# Antibody mutations at the surface of a bacterial ABC transporter ATPase

The target is an ABC transporter ATPase from Schleiferia thermophila, possibly a single domain of it.

Target sequence: MYAPFNEMKDSSRIWIFQSDKTLNDADLDKISEKLYNFCQNWTAHGKPLLASFAIFFDRFIVLAVDESFNQLSGCAIDASVRVLNQLEKECDIILFDRFQVAYRNGNAIVGCNLQTFKRLIKDGEIGLETLVFNNVLHTKKDLESKWIVPVKNSWHFQYIK

Starting antibody Fv, with heavy chain (HC) and light chain (LC) each numbered sequentially: VH: DVKLQESGGGLVQPGGSLKLSCAASGFKKSHGATSWVRQTPEKRLEWVAYIFVPDSTTYYPDTVKGRFTISRDNAKNTLYLQMNSLKEDTAMYYCARYTGRTFWTASMRVWGAGTTVTVSS VL: DIQMTQSPSSLSASLGGKVTITCKASQDFYFSLAWYQHKPGKGPRLLIHYSDNQKPGIPSRFSGSGSGRDYSFSISNLEPEDIATYYCLQVFSGPTFGGGTKLEIK

Predicted complex (target, then binder):
Amino acid sequence: MYAPFNEMKDSSRIWIFQSDKTLNDADLDKISEKLYNFCQNWTAHGKPLLASFAIFFDRFIVLAVDESFNQLSGCAIDASVRVLNQLEKECDIILFDRFQVAYRNGNAIVGCNLQTFKRLIKDGEIGLETLVFNNVLHTKKDLESKWIVPVKNSWHFQYIK
Amino acid sequence: DVKLQESGGGLVQPGGSLKLSCAASGFKKSHGATSWVRQTPEKRLEWVAYIFVPDSTTYYPDTVKGRFTISRDNAKNTLYLQMNSLKEDTAMYYCARYTGRTFWTASMRVWGAGTTVTVSS
Amino acid sequence: DIQMTQSPSSLSASLGGKVTITCKASQDFYFSLAWYQHKPGKGPRLLIHYSDNQKPGIPSRFSGSGSGRDYSFSISNLEPEDIATYYCLQVFSGPTFGGGTKLEIK
Repeated sequence: MYAPFNEMKDSSRIWIFQSDKTLNDADLDKISEKLYNFCQNWTAHGKPLLASFAIFFDRFIVLAVDESFNQLSGCAIDASVRVLNQLEKECDIILFDRFQVAYRNGNAIVGCNLQTFKRLIKDGEIGLETLVFNNVLHTKKDLESKWIVPVKNSWHFQYIK
Repeated sequence: DVKLQESGGGLVQPGGSLKLSCAASGFKKSHGATSWVRQTPEKRLEWVAYIFVPDSTTYYPDTVKGRFTISRDNAKNTLYLQMNSLKEDTAMYYCARYTGRTFWTASMRVWGAGTTVTVSS
Repeated sequence: DIQMTQSPSSLSASLGGKVTITCKASQDFYFSLAWYQHKPGKGPRLLIHYSDNQKPGIPSRFSGSGSGRDYSFSISNLEPEDIATYYCLQVFSGPTFGGGTKLEIK
């Protein structure tokens, strides 16, 4: 059962999926249509899940579920992975690369793999105050204050040496 | 090239009704979300109606709720704004289409040139 | 509803100069801010949407910054075609616009 993202409780459980590419308008349309339909039909324990999605910065797909309405199941999680895998194929993107990193460079949002990120640190292009995307958040509430943070305040800090 | 064109504006008396149209061209699908936005004589921009086309869910601000109705004709690829009980509603009315087919977080990228509504006795 | 307080209401600046417009929100709105240019006889034109990367076809002299509830928009190297009214907009919920800023070039 779909609800608009702004109507989901702050306690809603979230997952953030980073695309390896900037999503163009055609990709945004395909992803939005498929995820809207998925959320409308998404169930666990024989009951609807109260769910939503959002797309931020033409790069991040966020799924949200209000577990106080109905709890997730292993099958429900598997269904979400399958729909995201279909989007990967249809849009020719990668959403499940745990070594993808994103940071702000002025107004731009730059995605790169972890090896490139480490090289940029070594070259002095990324430092302690560089804003990075912490994609391992658990709740909708955390998106506002904990998603885009300086390197020094994120798990990325381990790569500053 | 995507284009939107509003029509149906004009002069109407207080308490009267008017129906605006928003025709879309340059793409075969009119999926996603569309809003009606008006510019008042004071040059303020105000959102007045929203439709999420796939399920026809609609939203309105309190200033027009119960008086304005947004609707769609899928066969004509056209959206409508029915305006009833007109009062302080003089403005240039625009339709605007969202990117990404979500309710929110997307930008209104494509706008028409507008149609003028004047409410005068 | 989320209120957007835009300032200043008008600006006058010289060609080649720089101007800055600010917008402040009454509530959190999860990066869902946009900046529009509006000229008479035309529909508003989207310049910047903070939840997106900068779009092709928008000059780099238009820039945005900010976080939380406080955002700024700047135009550098002002050109005659920049004479317009500029609006901020939140799109997290029912859209609400700032009051607008009329830019004149002297």

All structures and binding effects here are model predictions, and experiments might show something different.

## The CDR3 loops and the target's N-terminus

What happens with HC F103W, in CDR3, where phenylalanine rests against target Y2 and P4?

Result: The mutation is predicted to weaken binding relative to the baseline, here the starting design. The variant cannot be placed reliably, so its contacts are unknown. The larger ring may fit poorly.

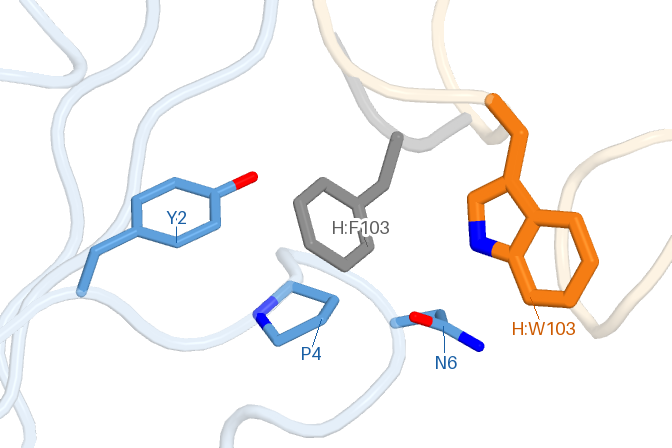
HC F103W overlaid on the earlier pose near target Y2, P4 and N6, with the old side chain gray, the new one orange and target residues blue. Throughout, dashed lines are the polar contacts of just the one model drawn; some don't hold up in repeat predictions, and the text doesn't count them.

What does LC F92R do, replacing a CDR3 ring that lies against target N6?

Result: The modelled interaction gets weaker. Arginine forms a salt bridge with target E144, but the antibody shifts. HC F103 leaves target Y2 and P4, and HC K29 replaces HC R101 as the partner of target E33. The new charge pair apparently cannot repay the lost packing.

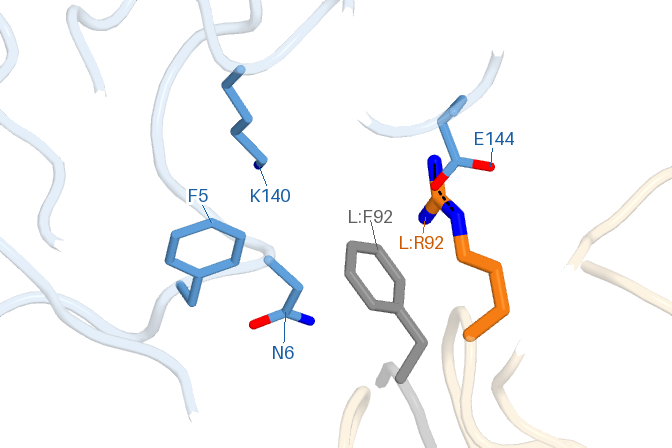
LC F92R with target F5, N6, K140 and E144.

And LC F92S, which puts a small polar group in place of that ring beside target N6?

Result: This is expected to reduce affinity greatly. No dependable pose emerges, but together the two substitutions suggest that this position needs an aromatic ring.

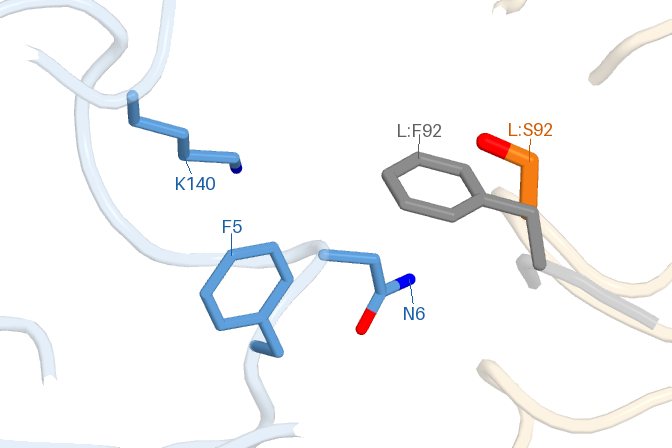
LC F92S overlaid on the earlier pose near target F5, N6 and K140.

## LC CDR2 and CDR1

How does LC K55Q fare, changing a CDR2 lysine that only grazes target D25?

Result: It is inferior by the score. The variant's placement is uncertain, and such a faint original contact offers little explanation.

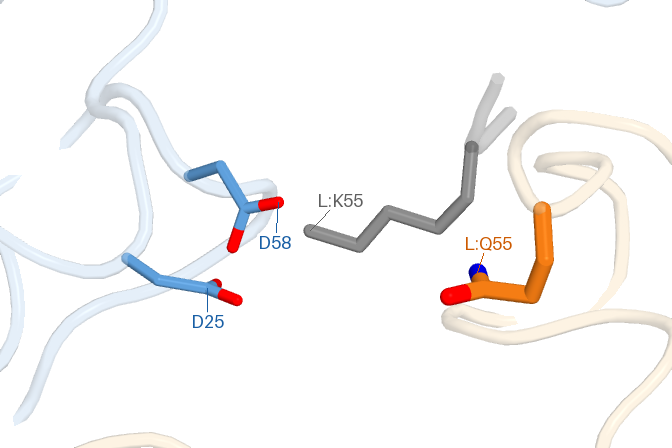
LC K55Q with target D25 and D58.

What follows from LC Y30L, in CDR1, where tyrosine leans on L143 and E144 of a target helix?

Result: Predicted binding is essentially unchanged. Leucine keeps both contacts and also reaches target F56, so nonpolar bulk seems sufficient here. The baseline keeps tyrosine.

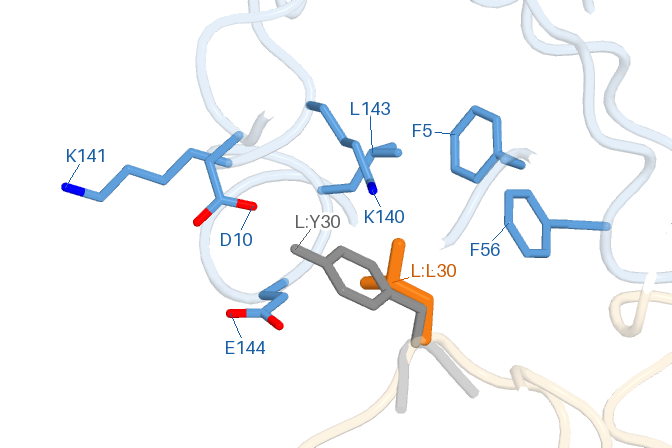
LC Y30L with target F56, L143, E144 and their neighbours.

What about LC Y30K, which brings a positive charge to the same spot by target L143 and E144?

Result: Affinity is expected to fall. Lysine instead lies against target I148 and hydrogen-bonds to its backbone. The pose shifts, separating HC R101 from target E33 and HC F103 from target Y2 and P4. A flexible, charged chain probably holds this patch less well than tyrosine or leucine.

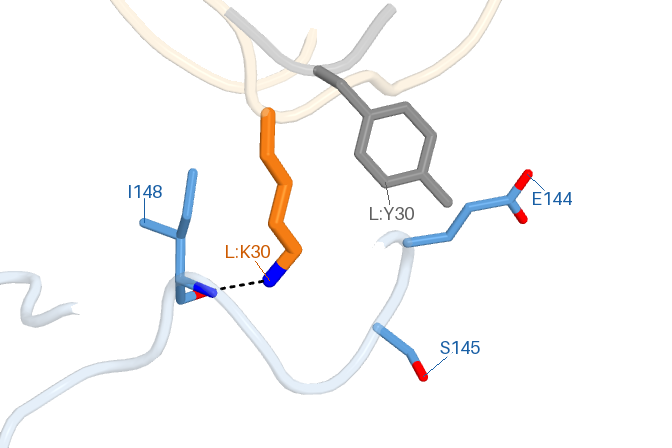
LC Y30K near target E144, S145 and I148, with the old binder overlaid on the new pose.

## HC CDR2 and CDR3

What is the effect of HC D55F, at a CDR2 aspartate that touches and hydrogen-bonds to target Y36?

Result: The modelled interaction weakens. Phenylalanine still meets Y36 but cannot make the hydrogen bond. Although LC Y30 gains contact with target K140, the salt bridges from HC R101 and R109 to target E33 and D25 disappear, as does HC F103's contact with target P4. These losses likely outweigh the added nonpolar surface.

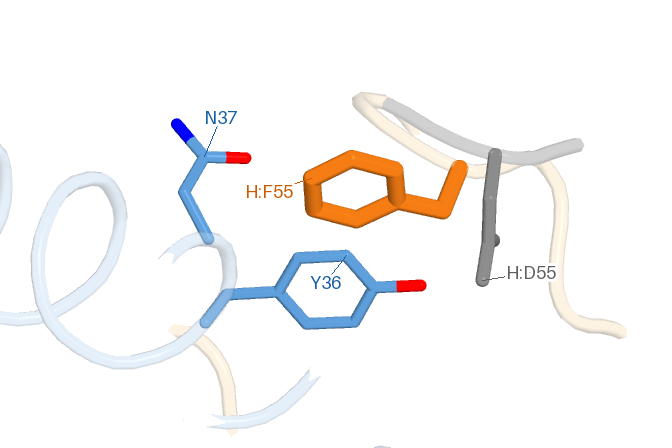
HC D55F with target Y36 and N37.

What comes of HC T102V, in CDR3, where threonine sits against F53 on a target strand?

Result: The two designs are about level by the score, and threonine stays. Similarly shaped valine keeps the F53 contact, suggesting that the hydroxyl matters little.

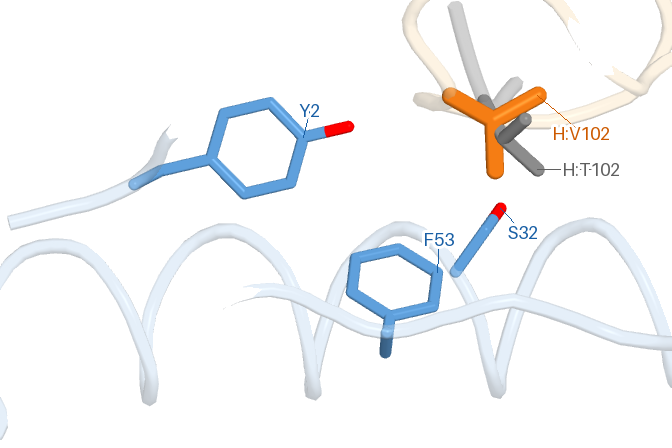
HC T102V with target Y2, S32 and F53.

## Around target F57 and D29

How does the design respond to LC D52F, at a CDR2 aspartate with no consistent target contact?

Result: Binding is predicted to strengthen greatly, and this becomes the baseline. The ring settles against target F57, R104, N107, I109 and I148. It probably buries a largely nonpolar patch that a short, charged aspartate cannot cover. Elsewhere, LC Y30 gains a hydrogen bond to target D10 and contact with K140, while HC R101 gains a backbone hydrogen bond to target S32.

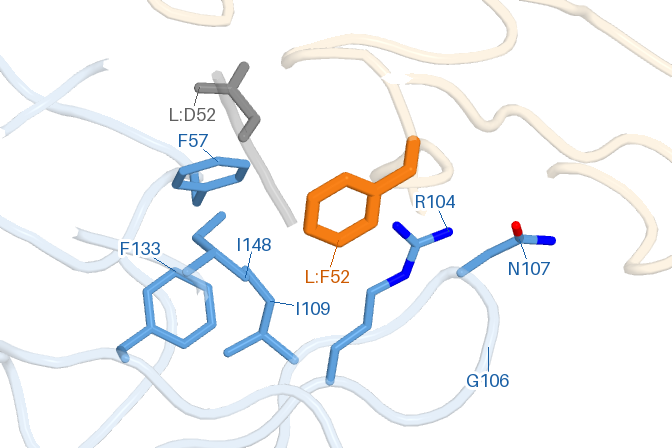
LC D52F among target F57, R104, N107, I109 and I148, with the old binder overlaid on the new pose.

What happens with LC F31W, enlarging a CDR1 ring that contacts target F57, E144, W147 and I148?

Result: The mutation is expected to reduce affinity. Tryptophan touches the same residues, but LC Y30 loses its hydrogen bonds to target D10 and E144, and LC F52 loses target I148. The extra bulk seems to disturb its neighbours.

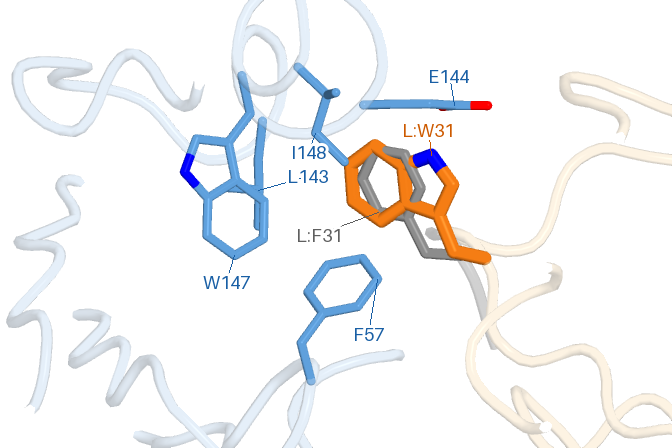
LC F31W with target F57, L143, E144, W147 and I148.

What does HC G100K do, at a CDR3 glycine whose backbone hydrogen-bonds to target D29?

Result: The modelled interaction is weaker. Despite its opposite charge, lysine only brushes D29. The backbone bond goes, along with HC R101's bond to target S32 and HC F103's contact with target Y2. Glycine probably lets this loop approach the helix closely.

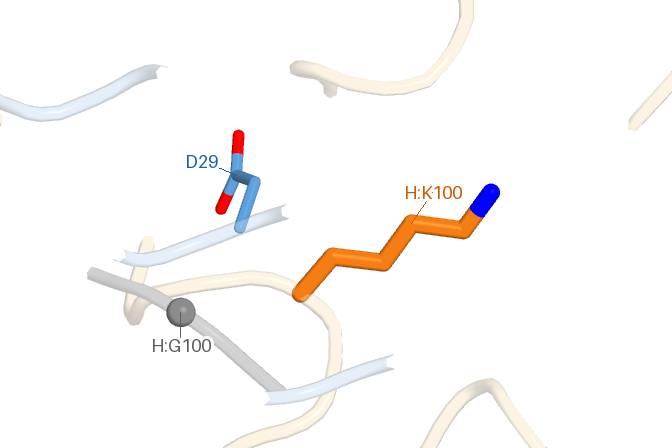
HC G100K near target D29, with the old binder overlaid on the new pose.

How does LC K55Y fare, now that this lysine has no steady contact with the target?

Result: It is superior by the score and joins LC D52F in the baseline. Tyrosine makes no lasting contact either. The backbone bond to target S32 passes from HC R101 to G100, and HC R101 stops packing against target E33. These changes do not clearly explain the gain.

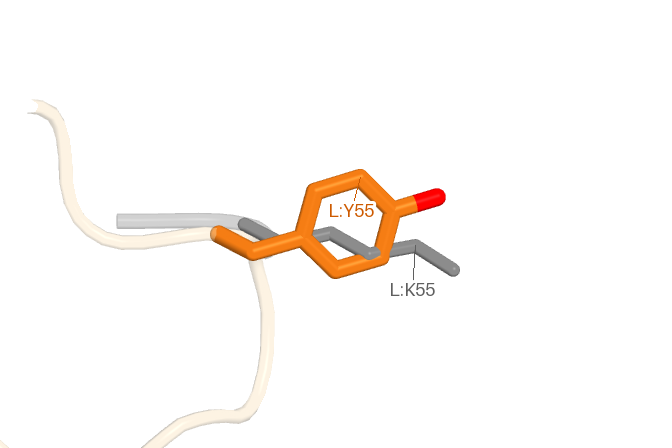
LC K55Y, with no target residue close enough to be drawn.

## Loops of both chains

What follows from HC H31S, at a CDR1 histidine that skims target D29 and E33?

Result: Expected affinity hardly moves, and histidine stays. Serine makes no regular contact, so the original ones likely contribute little.

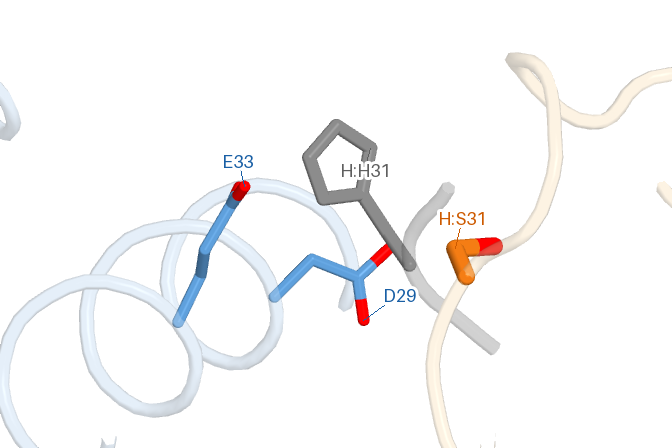
HC H31S with target D29 and E33.

What about LC F52N, which exchanges the ring against target F57, R104, I109 and I148 for a small amide?

Result: The modelled interaction gets much weaker. Asparagine and its neighbour LC N53 both hydrogen-bond to target R104, but the ring's packing is gone. LC Y30 and F31 lose contacts with target E144, and LC Q54 loses its backbone bond to target N107. As with aspartate, a small polar group seems a poor match for this patch.

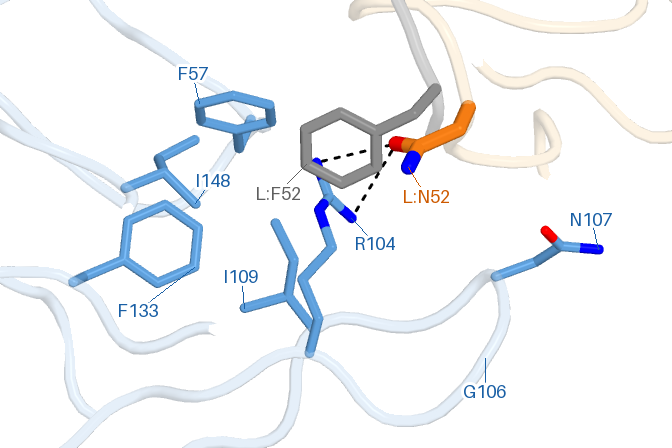
LC F52N with target F57, R104, N107, I109 and I148.

What is the effect of HC F52Y, adding a hydroxyl to the CDR2 ring beside target Y2 and Y36?

Result: Predicted binding stays much the same, so phenylalanine remains. Tyrosine hydrogen-bonds to target E33, and HC R101 gains contact with target Y36. However, HC P54 leaves Y36 and HC G100 loses its bond to target S32. Gains and losses appear to cancel.

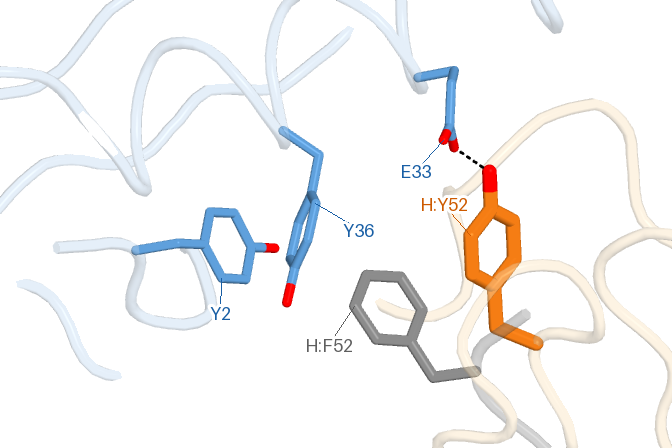
HC F52Y with target Y2, E33 and Y36.

How does LC F92Y fare, adding a hydroxyl to the ring that now meets target F5 and N6?

Result: It is expected to enhance affinity and is carried forward. Tyrosine gives up F5 but stays against N6 and hydrogen-bonds to target K140. LC N53 gains contact with target F57, while LC F31 loses target E144. Unlike arginine or serine, tyrosine keeps the ring while adding a polar bond, which likely explains the benefit.

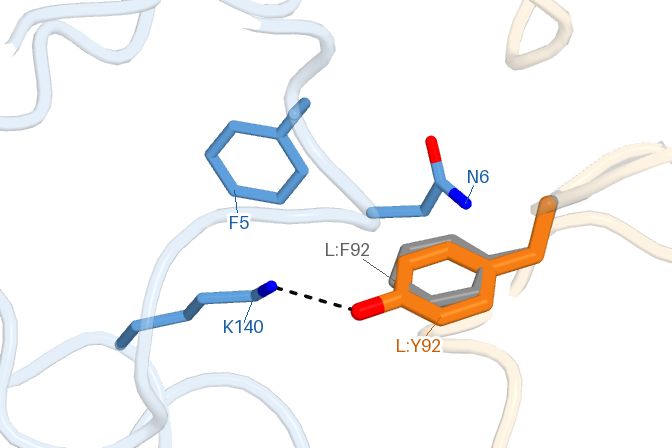
LC F92Y with target F5, N6 and K140.

## The whole interface

The best design carries LC D52F/K55Y/F92Y. It has a confidently modelled interface and is predicted to bind much more strongly than the starting antibody.

Final sequence: VH: DVKLQESGGGLVQPGGSLKLSCAASGFKKSHGATSWVRQTPEKRLEWVAYIFVPDSTTYYPDTVKGRFTISRDNAKNTLYLQMNSLKEDTAMYYCARYTGRTFWTASMRVWGAGTTVTVSS VL: DIQMTQSPSSLSASLGGKVTITCKASQDFYFSLAWYQHKPGKGPRLLIHYSFNQYPGIPSRFSGSGSGRDYSFSISNLEPEDIATYYCLQVYSGPTFGGGTKLEIK

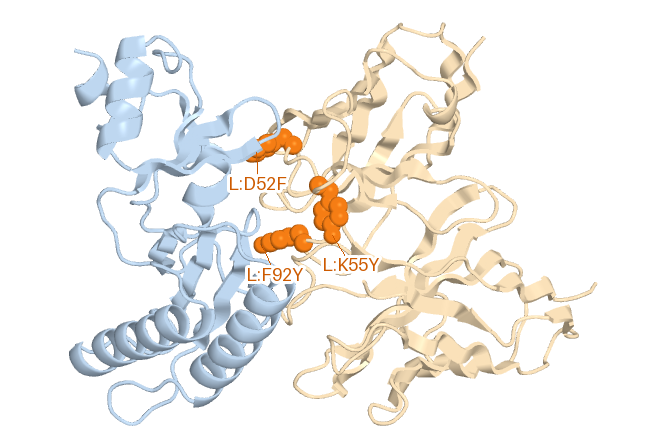
The final complex, with the target pale blue, the binder pale orange and side chains that differ from the start as orange spheres.

Above all, the predictions favor phenylalanine at LC 52, covering target F57, R104, I109 and I148, with LC F31 alongside on target F57, W147 and I148. They favor tyrosine at LC 92, between target N6 and K140, and nonpolar bulk at LC 30, against target L143 and E144. Tyrosine is also preferred at LC 55, for reasons that remain unclear.

On the HC side, they favor glycine at 100 for its backbone bond to target D29, phenylalanine at 103 against target P4, and aspartate over phenylalanine at 55. HC 102 accepts threonine or valine against target F53, and HC 52 accepts phenylalanine or tyrosine. HC R109, which no trial changes, pairs with target D25 and D58.

The predictions argue against tryptophan at LC 31 or HC 103, small polar residues at LC 52 or 92, and positive charges at LC 30, LC 92 or HC 100, even with acidic target residues nearby.